# Side-chain changes in a minibinder against an Actinomycetota protein phosphatase

The binder covers a patch of helices and loops on a protein phosphatase from Actinomycetota. Tryptophan, methionine, valine and leucine side chains give this surface a nonpolar character, with arginines among them.

Target sequence, possibly a single domain of the protein: MARSDPNAWTPGELRLTWVAGERLAVSNLPPRRSLTWLAGQGVTHVVNCRAMVQTWVTRDLVAERAVFGRSRVAHAPMWDLGRPQSPRLWRSAVRFAVLALDDPDAAVLVHCQQGRRRSILVTYAVLRMRGHSAEAASRLIADSRAEAQLVPAYLTSVERWLARTVTS

Starting binder, 81 residues: MSELTSEQMDEIIKELKSYVENIDSMSPEDKKKKTKSIEELMEKHRKASGADSDEVEMMAQQLKMFLENASSSKELKKFLN

In silico complex, binder last:
């Protein structure tokens, strides 16, 4: 069946990508109707990377919590301005995803609006926390998702957080 | 409770939508008054609910950033998308 290709077309305008070997997926903002389909594909946990005001207006975070359960959805609220991102905005969501992936039956979806920048910050941080070097994490993301952008300010924000976490 | 209620959030969203609908016809002075009013509404709700969590603080900061960085309906669409 067509499902054997993890990057194959999915319902609606959902552009879903699995990071090879990691039970970690990246997408654009899922249409409401795709949320139950995502659960059927094995997604168990969601990290929403859209800013608070964005989620207030479109109610996507509410819809995700209704489908997956409140304990299975984390929020890393970020504006997509290309500037450094304070770890306060995303660190708990990264830890949530890393902890979820300790369960071999769990799979985590990370998304923002386009699945190109903010969700890549979180995905990168998760891979780093799971033992990948900076180079390996970057390569996995770039090889898995052609539209991913490794925004230098975002990756630097993650590296600074990792350095402080080790020394403190 | 450490969170704003659904009703408190809806009130802020109503004011934001009103601002977006009218922003292109507002003077700089009227924009300043409206954004201050919205920030005061957020603070009123934070105090009334006793909400003091990192999440509520982050919501307030995100709202302030939105209001500071938008001056037209086109710019507001960038932040809402």
């Amino acid at each position: 069946m067509a499902r054997s290709d993890p990057n194959a077309w999915t319902p609606g305008e959902l552009r879903l990508t699995w990071v090879a070997g990691e039970r970690l997926a990246v997408s654009n903002l899922p249409p409401r109707r795709s949320l139950t389909w995502l659960a059927g594909q094995g997604v168990t946990h969601v990290v929403n990377c859209r800013a608070m005001v964005q989620t207030w207006v479109t109610r996507d975070l509410v819809a995700e919590r209704a489908v997956f359960g409140r304990s299975r959805v984390a929020h890393a609220p970020m504006w997509d301005l290309g500037r450094p991102q304070s770890p306060r905005l995303w660190r708990s969501a990264v830890r949530f995803a890393v902890l979820a992936l300790d369960d071999p039956d769990a799979a985590v979806l990370v998304h923002c609006q386009q699945g190109r920048r903010r969700s890549i910050l979180v995905t990168y941080a998760v891979l780093r926390m799971r033992g990948h070097s900076a180079e390996a994490a970057s390569r996995l993301i770039a090889d898995s998702r052609a539209e991913a952008q490794l925004v230098p300010a975002y990756l630097t924000s993650v590296e600074r957080w990792l350095a402080r976490t080790v020394t403190s | 409770m450490s969170e704003l209620t659904s009703e408190q959030m809806d009130e802020i969203i109503k004011e934001l939508k009103s601002y977006v609908e009218n922003i292109d016809s507002m003077s700089p002075e009227d924009k300043k008054k409206k954004t201050k009013s919205i920030e005061e509404l957020m603070e009123k709700h934070r105090k009334a609910s006793g909400a003091d969590s990192d999440e509520v603080e982050m919501m307030a900061q995100q709202l302030k950033m939105f209001l500071e960085n938008a001056s037209s309906s086109k710019e507001l669409k960038k932040f809402l998308n």

All structures and outcomes here are computed, and none has been measured in the laboratory.

In the starting model, binder helix 1 lies against the target's Trp56, helix 3 crosses Met52 and Trp79, and helix 4 reaches Gln54, Val57 and Trp79. Each variant is compared with the parent sequence, meaning the best design up to that point.

## I12V

Ile12, in binder helix 1, packs against the target's Trp56. The change to valine leaves predicted affinity about the same, and the parent sequence stays. Val12 has no steady target contact. The binder's Leu16 also leaves Trp56 and its Phe79 leaves target Leu81, while its Gln62 gains target Ala51. The contact at position 12 appears dispensable.

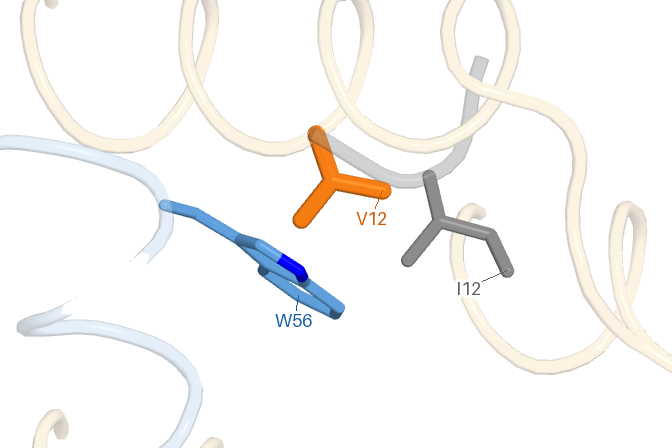
I12V beside target Trp56, with the old side chain in gray, the new one in orange and target residues in blue. Here and below, any dashes link polar atoms that lie close in one sampled model; the text counts only contacts that most of the models share.

## I13F

Binder Ile13, the next residue along the helix, also rests on target Trp56. With phenylalanine here, the variant scores level with the parent sequence and is not kept. The ring retains Trp56 and reaches target Val57, so the site seems to have room for a larger nonpolar group without rewarding it.

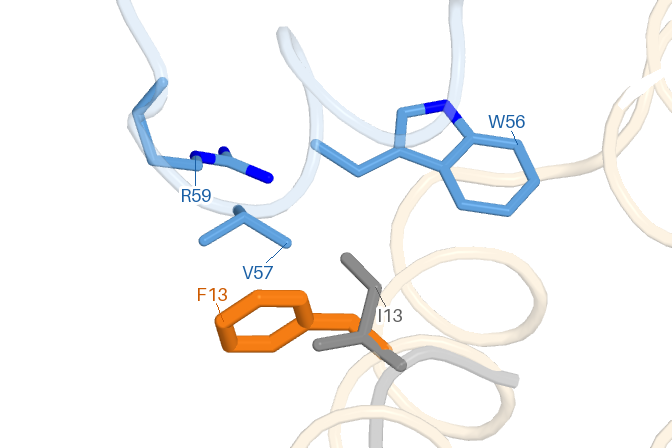
I13F with target Trp56, Val57 and Arg59.

## D54E

Asp54, in binder helix 3, only grazes the target's Arg88. Glutamate is expected to help, and this variant becomes the parent sequence. Glu54 forms a salt bridge with Arg88, probably because its extra methylene brings the same negative charge within reach of the arginine.

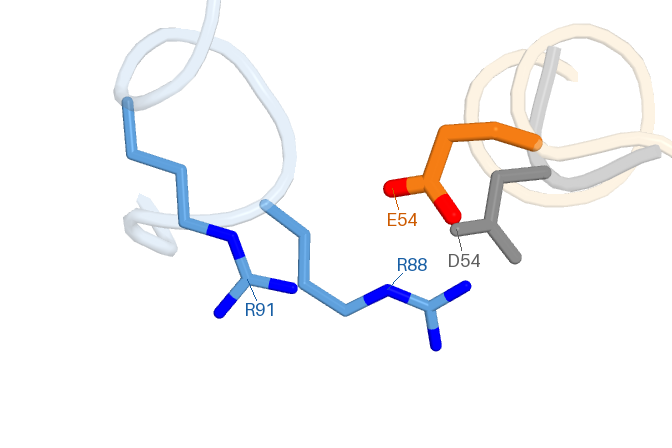
D54E with target Arg88 and Arg91.

## M9S

Met9, in binder helix 1, lies against target Trp56. Predicted affinity is lower with serine, and the change is dropped. The binder shifts, and Ser9 has no steady target contact. Binder Leu4, Asp10 and Leu80 gain contacts with target Trp56, Arg59 and Val57, respectively, but in this parent sequence they apparently do not make up for the lost methionine packing.

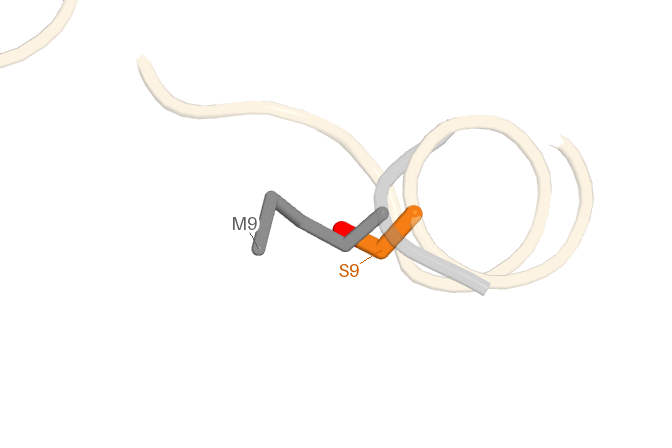
M9S, with the old binder laid onto the new pose and no target residue near enough to draw.

## M65L

The binder's Met65, in helix 3, packs against target Trp79 and Leu81. The leucine variant scores below the parent sequence and is set aside. Leu65 touches the same residues, and binder Asp10 gains a salt bridge with target Arg59, so the contacts do not explain the decline. A flexible, unbranched chain may simply fit this surface more closely.

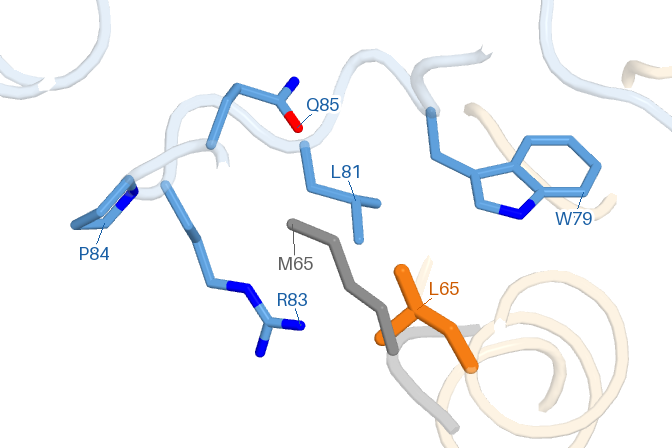
M65L with target Trp79, Leu81, Arg83, Pro84 and Gln85.

## M9W

This change replaces binder Met9, which contacts target Trp56, with tryptophan. It is expected to hurt, so methionine remains. Trp9 keeps the Trp56 contact and adds target Met52. Added contact is evidently not enough, and the rigid ring may be awkward to accommodate here.

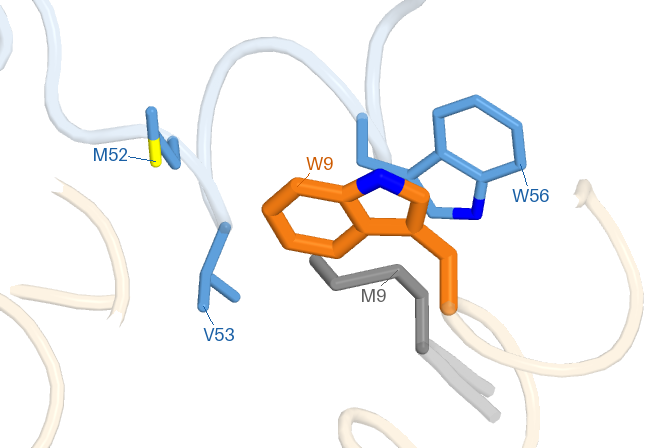
M9W with target Met52, Val53 and Trp56.

## L76K

In the parent sequence, Leu76 of binder helix 4 packs against target Trp79 and Leu81. Lysine gives a lower predicted affinity and is not carried forward. Lys76 has no steady target contact in the altered pose. Binder Lys78 now packs on target Asp80 and hydrogen-bonds to its backbone, but also sits near the like-charged target Arg117. Trading nonpolar packing for a charged group is the likely cost, and repulsion may add to it.

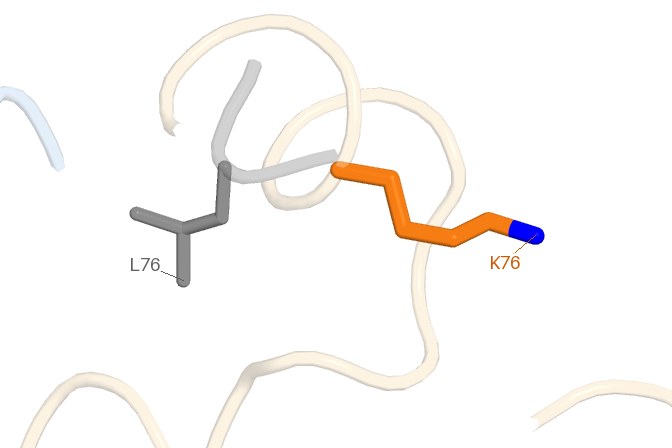
L76K, with the old binder superposed on the new pose and no target residue within drawing range.

## M59G

Binder Met59, in helix 3, touches target Met52 and Val53. Removing its side chain is expected neither to help nor to hurt, and the parent sequence is retained. Gly59 only brushes target Met52, Val53 and Trp56. New contacts elsewhere may offset the loss: binder Met42 meets target Trp56, binder Met58 meets target Arg88, and binder Asp10 forms a salt bridge with target Arg59.

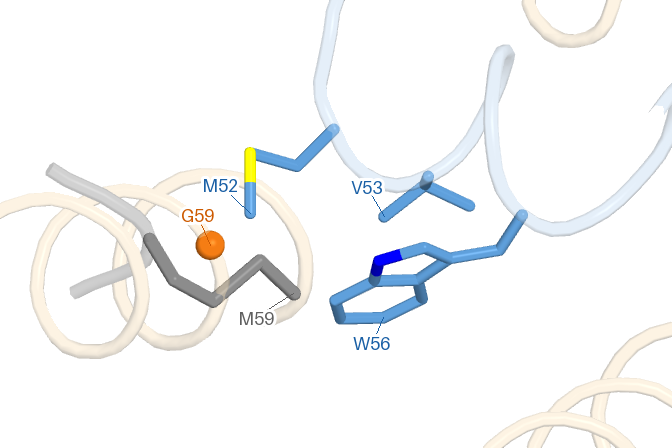
M59G with target Met52, Val53 and Trp56.

## E55I

Glu55, in binder helix 3, packs against target Met52. With isoleucine, the variant scores below the parent sequence and is discarded. Ile55 hardly reaches Met52, although the backbone of binder Asn81 gains a hydrogen bond to target Arg50. The shorter, branched side chain may suit the site less well despite being nonpolar.

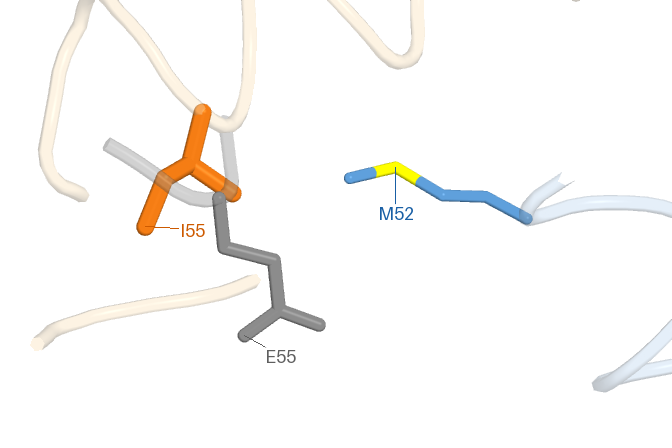
E55I beside target Met52.

## E55Y

Here tyrosine replaces binder Glu55, the residue lying on target Met52. Predicted affinity is lower, and glutamate stays. Tyr55 preserves the Met52 packing and binder Asp10 pairs with target Arg59, so lost packing cannot explain both results at this position. Both substitutions remove a negative charge, which may matter on this arginine-rich target, though no salt bridge from Glu55 is seen.

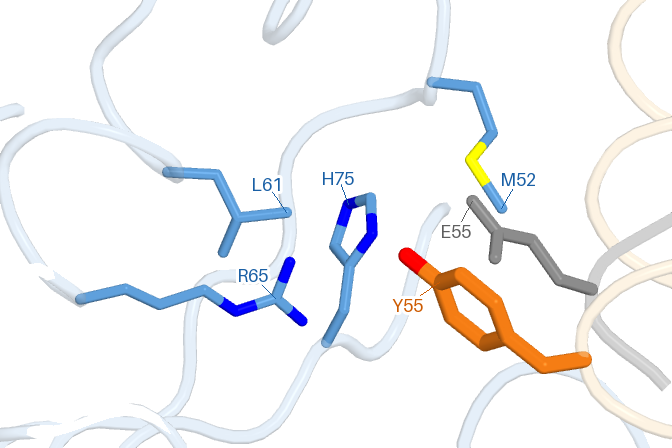
E55Y with target Met52, Leu61, Arg65 and His75.

## F79A

The binder's Phe79, in helix 4, packs against the target's Val53 and Trp79. The alanine variant scores above the parent sequence and replaces it. Ala79 touches target Gln54 and Trp79. Binder Leu4 and Ile12 gain packing on target Trp56, and binder Glu3 forms a salt bridge with target Arg65, while the bridge from binder Glu54 to target Arg88 is lost. These scattered differences suggest that removing the ring lets the whole binder settle differently.

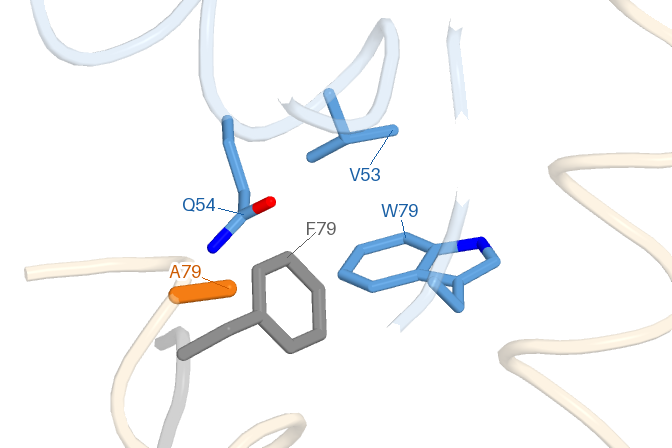
F79A with target Val53, Gln54 and Trp79.

## M58I

Met58, in binder helix 3, contacts target Met52, Pro77 and Leu89. Predicted affinity is higher with isoleucine, and the change is carried forward. Ile58 keeps Met52 and Leu89 but not Pro77. Binder Glu54 regains its salt bridge with target Arg88, and binder Gln62 packs on target Trp79. Meanwhile, binder Glu3 loses bridges to target Arg65 and Arg70, and binder Leu4 leaves target Trp56. The compact side chain may seat helix 3 more favorably, outweighing the losses near the binder's N-terminus.

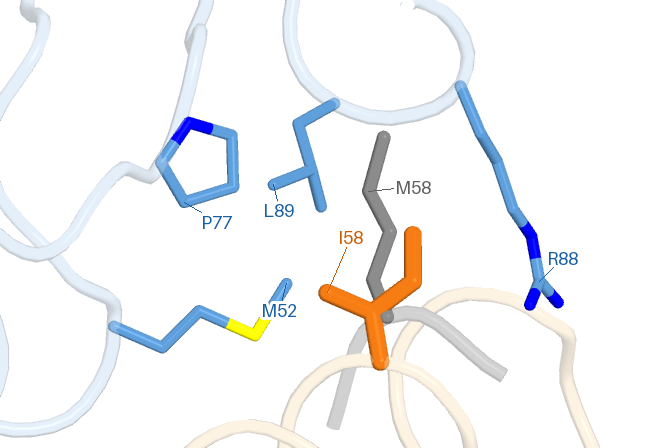
M58I with target Met52, Pro77, Arg88 and Leu89.

## S6D and M59G

This variant changes binder Ser6, which grazes target Arg59 from helix 1, and binder Met59, which now packs on target Met52. Together the changes are expected to help, and both enter the parent sequence.

Asp6 has no steady target contact, and Gly59 only skims target Met52, Val53 and Trp56. Binder Gln62 and Leu63 gain packing on target Ala51 and Val53, and the backbone of binder Asn81 hydrogen-bonds to target Arg50. Binder Ile13, Leu16 and Met65 lose target Val57, Val53 and Leu81, respectively. Glycine may let helix 3 approach more closely, but neither change can be credited alone: M59G was neutral in an earlier parent sequence, and S6D is not tested separately.

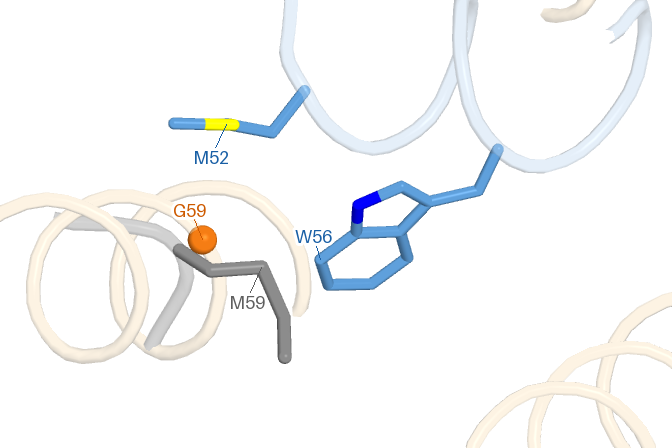
M59G with target Met52 and Trp56.

## M9S in the updated parent sequence

Binder Met9 still packs against target Trp56 and is again replaced by serine. The variant scores about the same as the parent sequence, which is kept. This time Ser9 stays in contact with Trp56, and binder Leu4 joins it. Binder Asp6 packs against target Arg59 and hydrogen-bonds to it through its own backbone, while binder Asn81 loses its bond to target Arg50. These helix 1 contacts may explain why serine is tolerated here but not earlier.

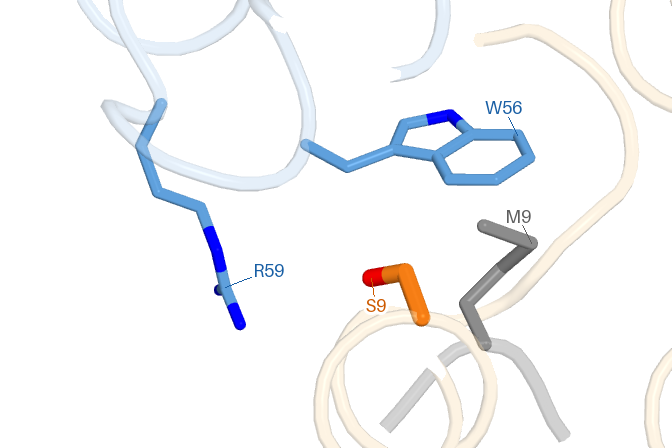
M9S with target Trp56 and Arg59.

## K17L

Lys17, in binder helix 1, makes only marginal contact with target Val57. Predicted affinity is essentially unchanged with leucine, and the change is not adopted. Leu17 is just as marginal, probably lying too far from Val57 for its nonpolar character to count.

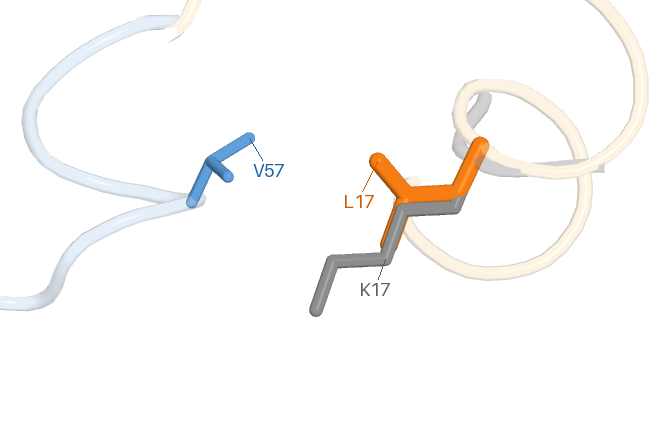
K17L beside target Val57.

## The resulting design

The best design carries S6D, D54E, M58I, M59G and F79A. It scores far above the starting binder, and its interface is predicted with confidence.

Final sequence: MSELTDEQMDEIIKELKSYVENIDSMSPEDKKKKTKSIEELMEKHRKASGADSEEVEIGAQQLKMFLENASSSKELKKALN

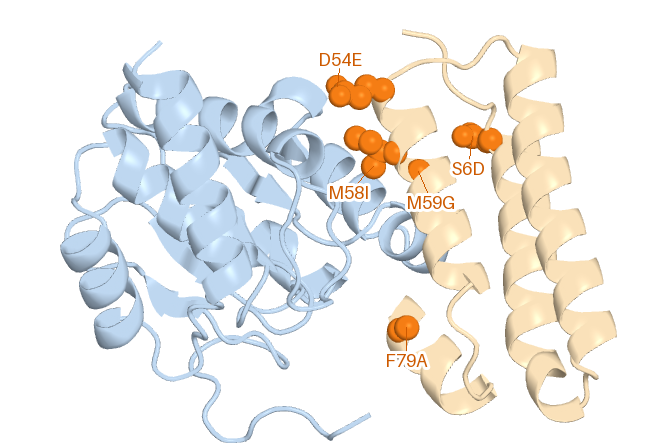
The final complex, with the target in pale blue, the binder in pale orange and side chains that differ from the start as orange spheres.

## What the predictions favor on this target

Binder helix 3 carries much of the modelled interface. The predictions favor glutamate over aspartate at position 54 to reach target Arg88, and glutamate at 55 beside target Met52. They prefer compact isoleucine at 58 against target Met52 and Leu89, and methionine over leucine at 65 against target Trp79. Position 59 needs no side chain. Binder Gln62 hydrogen-bonds to the backbone of target Met52 and Pro77, while binder Leu63 and Phe66 cover target Val53 and Trp79, although these positions were never varied.

In helix 1, the models support methionine at 9 and a nonpolar residue at 13 against target Trp56. Binder Asp10 and the nearby loop residue Glu3 pair with target Arg59 and Arg70, but these bridges come and go. In helix 4, leucine is preferred to lysine at 76 and alanine to phenylalanine at 79, with binder Leu80 resting on target Val57.

The predictions argue against tryptophan at binder position 9, isoleucine or tyrosine at 55, and lysine at 76, while serine at 9 is tolerated only in some contexts. Overall, they favor well-fitted nonpolar side chains and acidic groups that reach the target's arginines, rather than added bulk.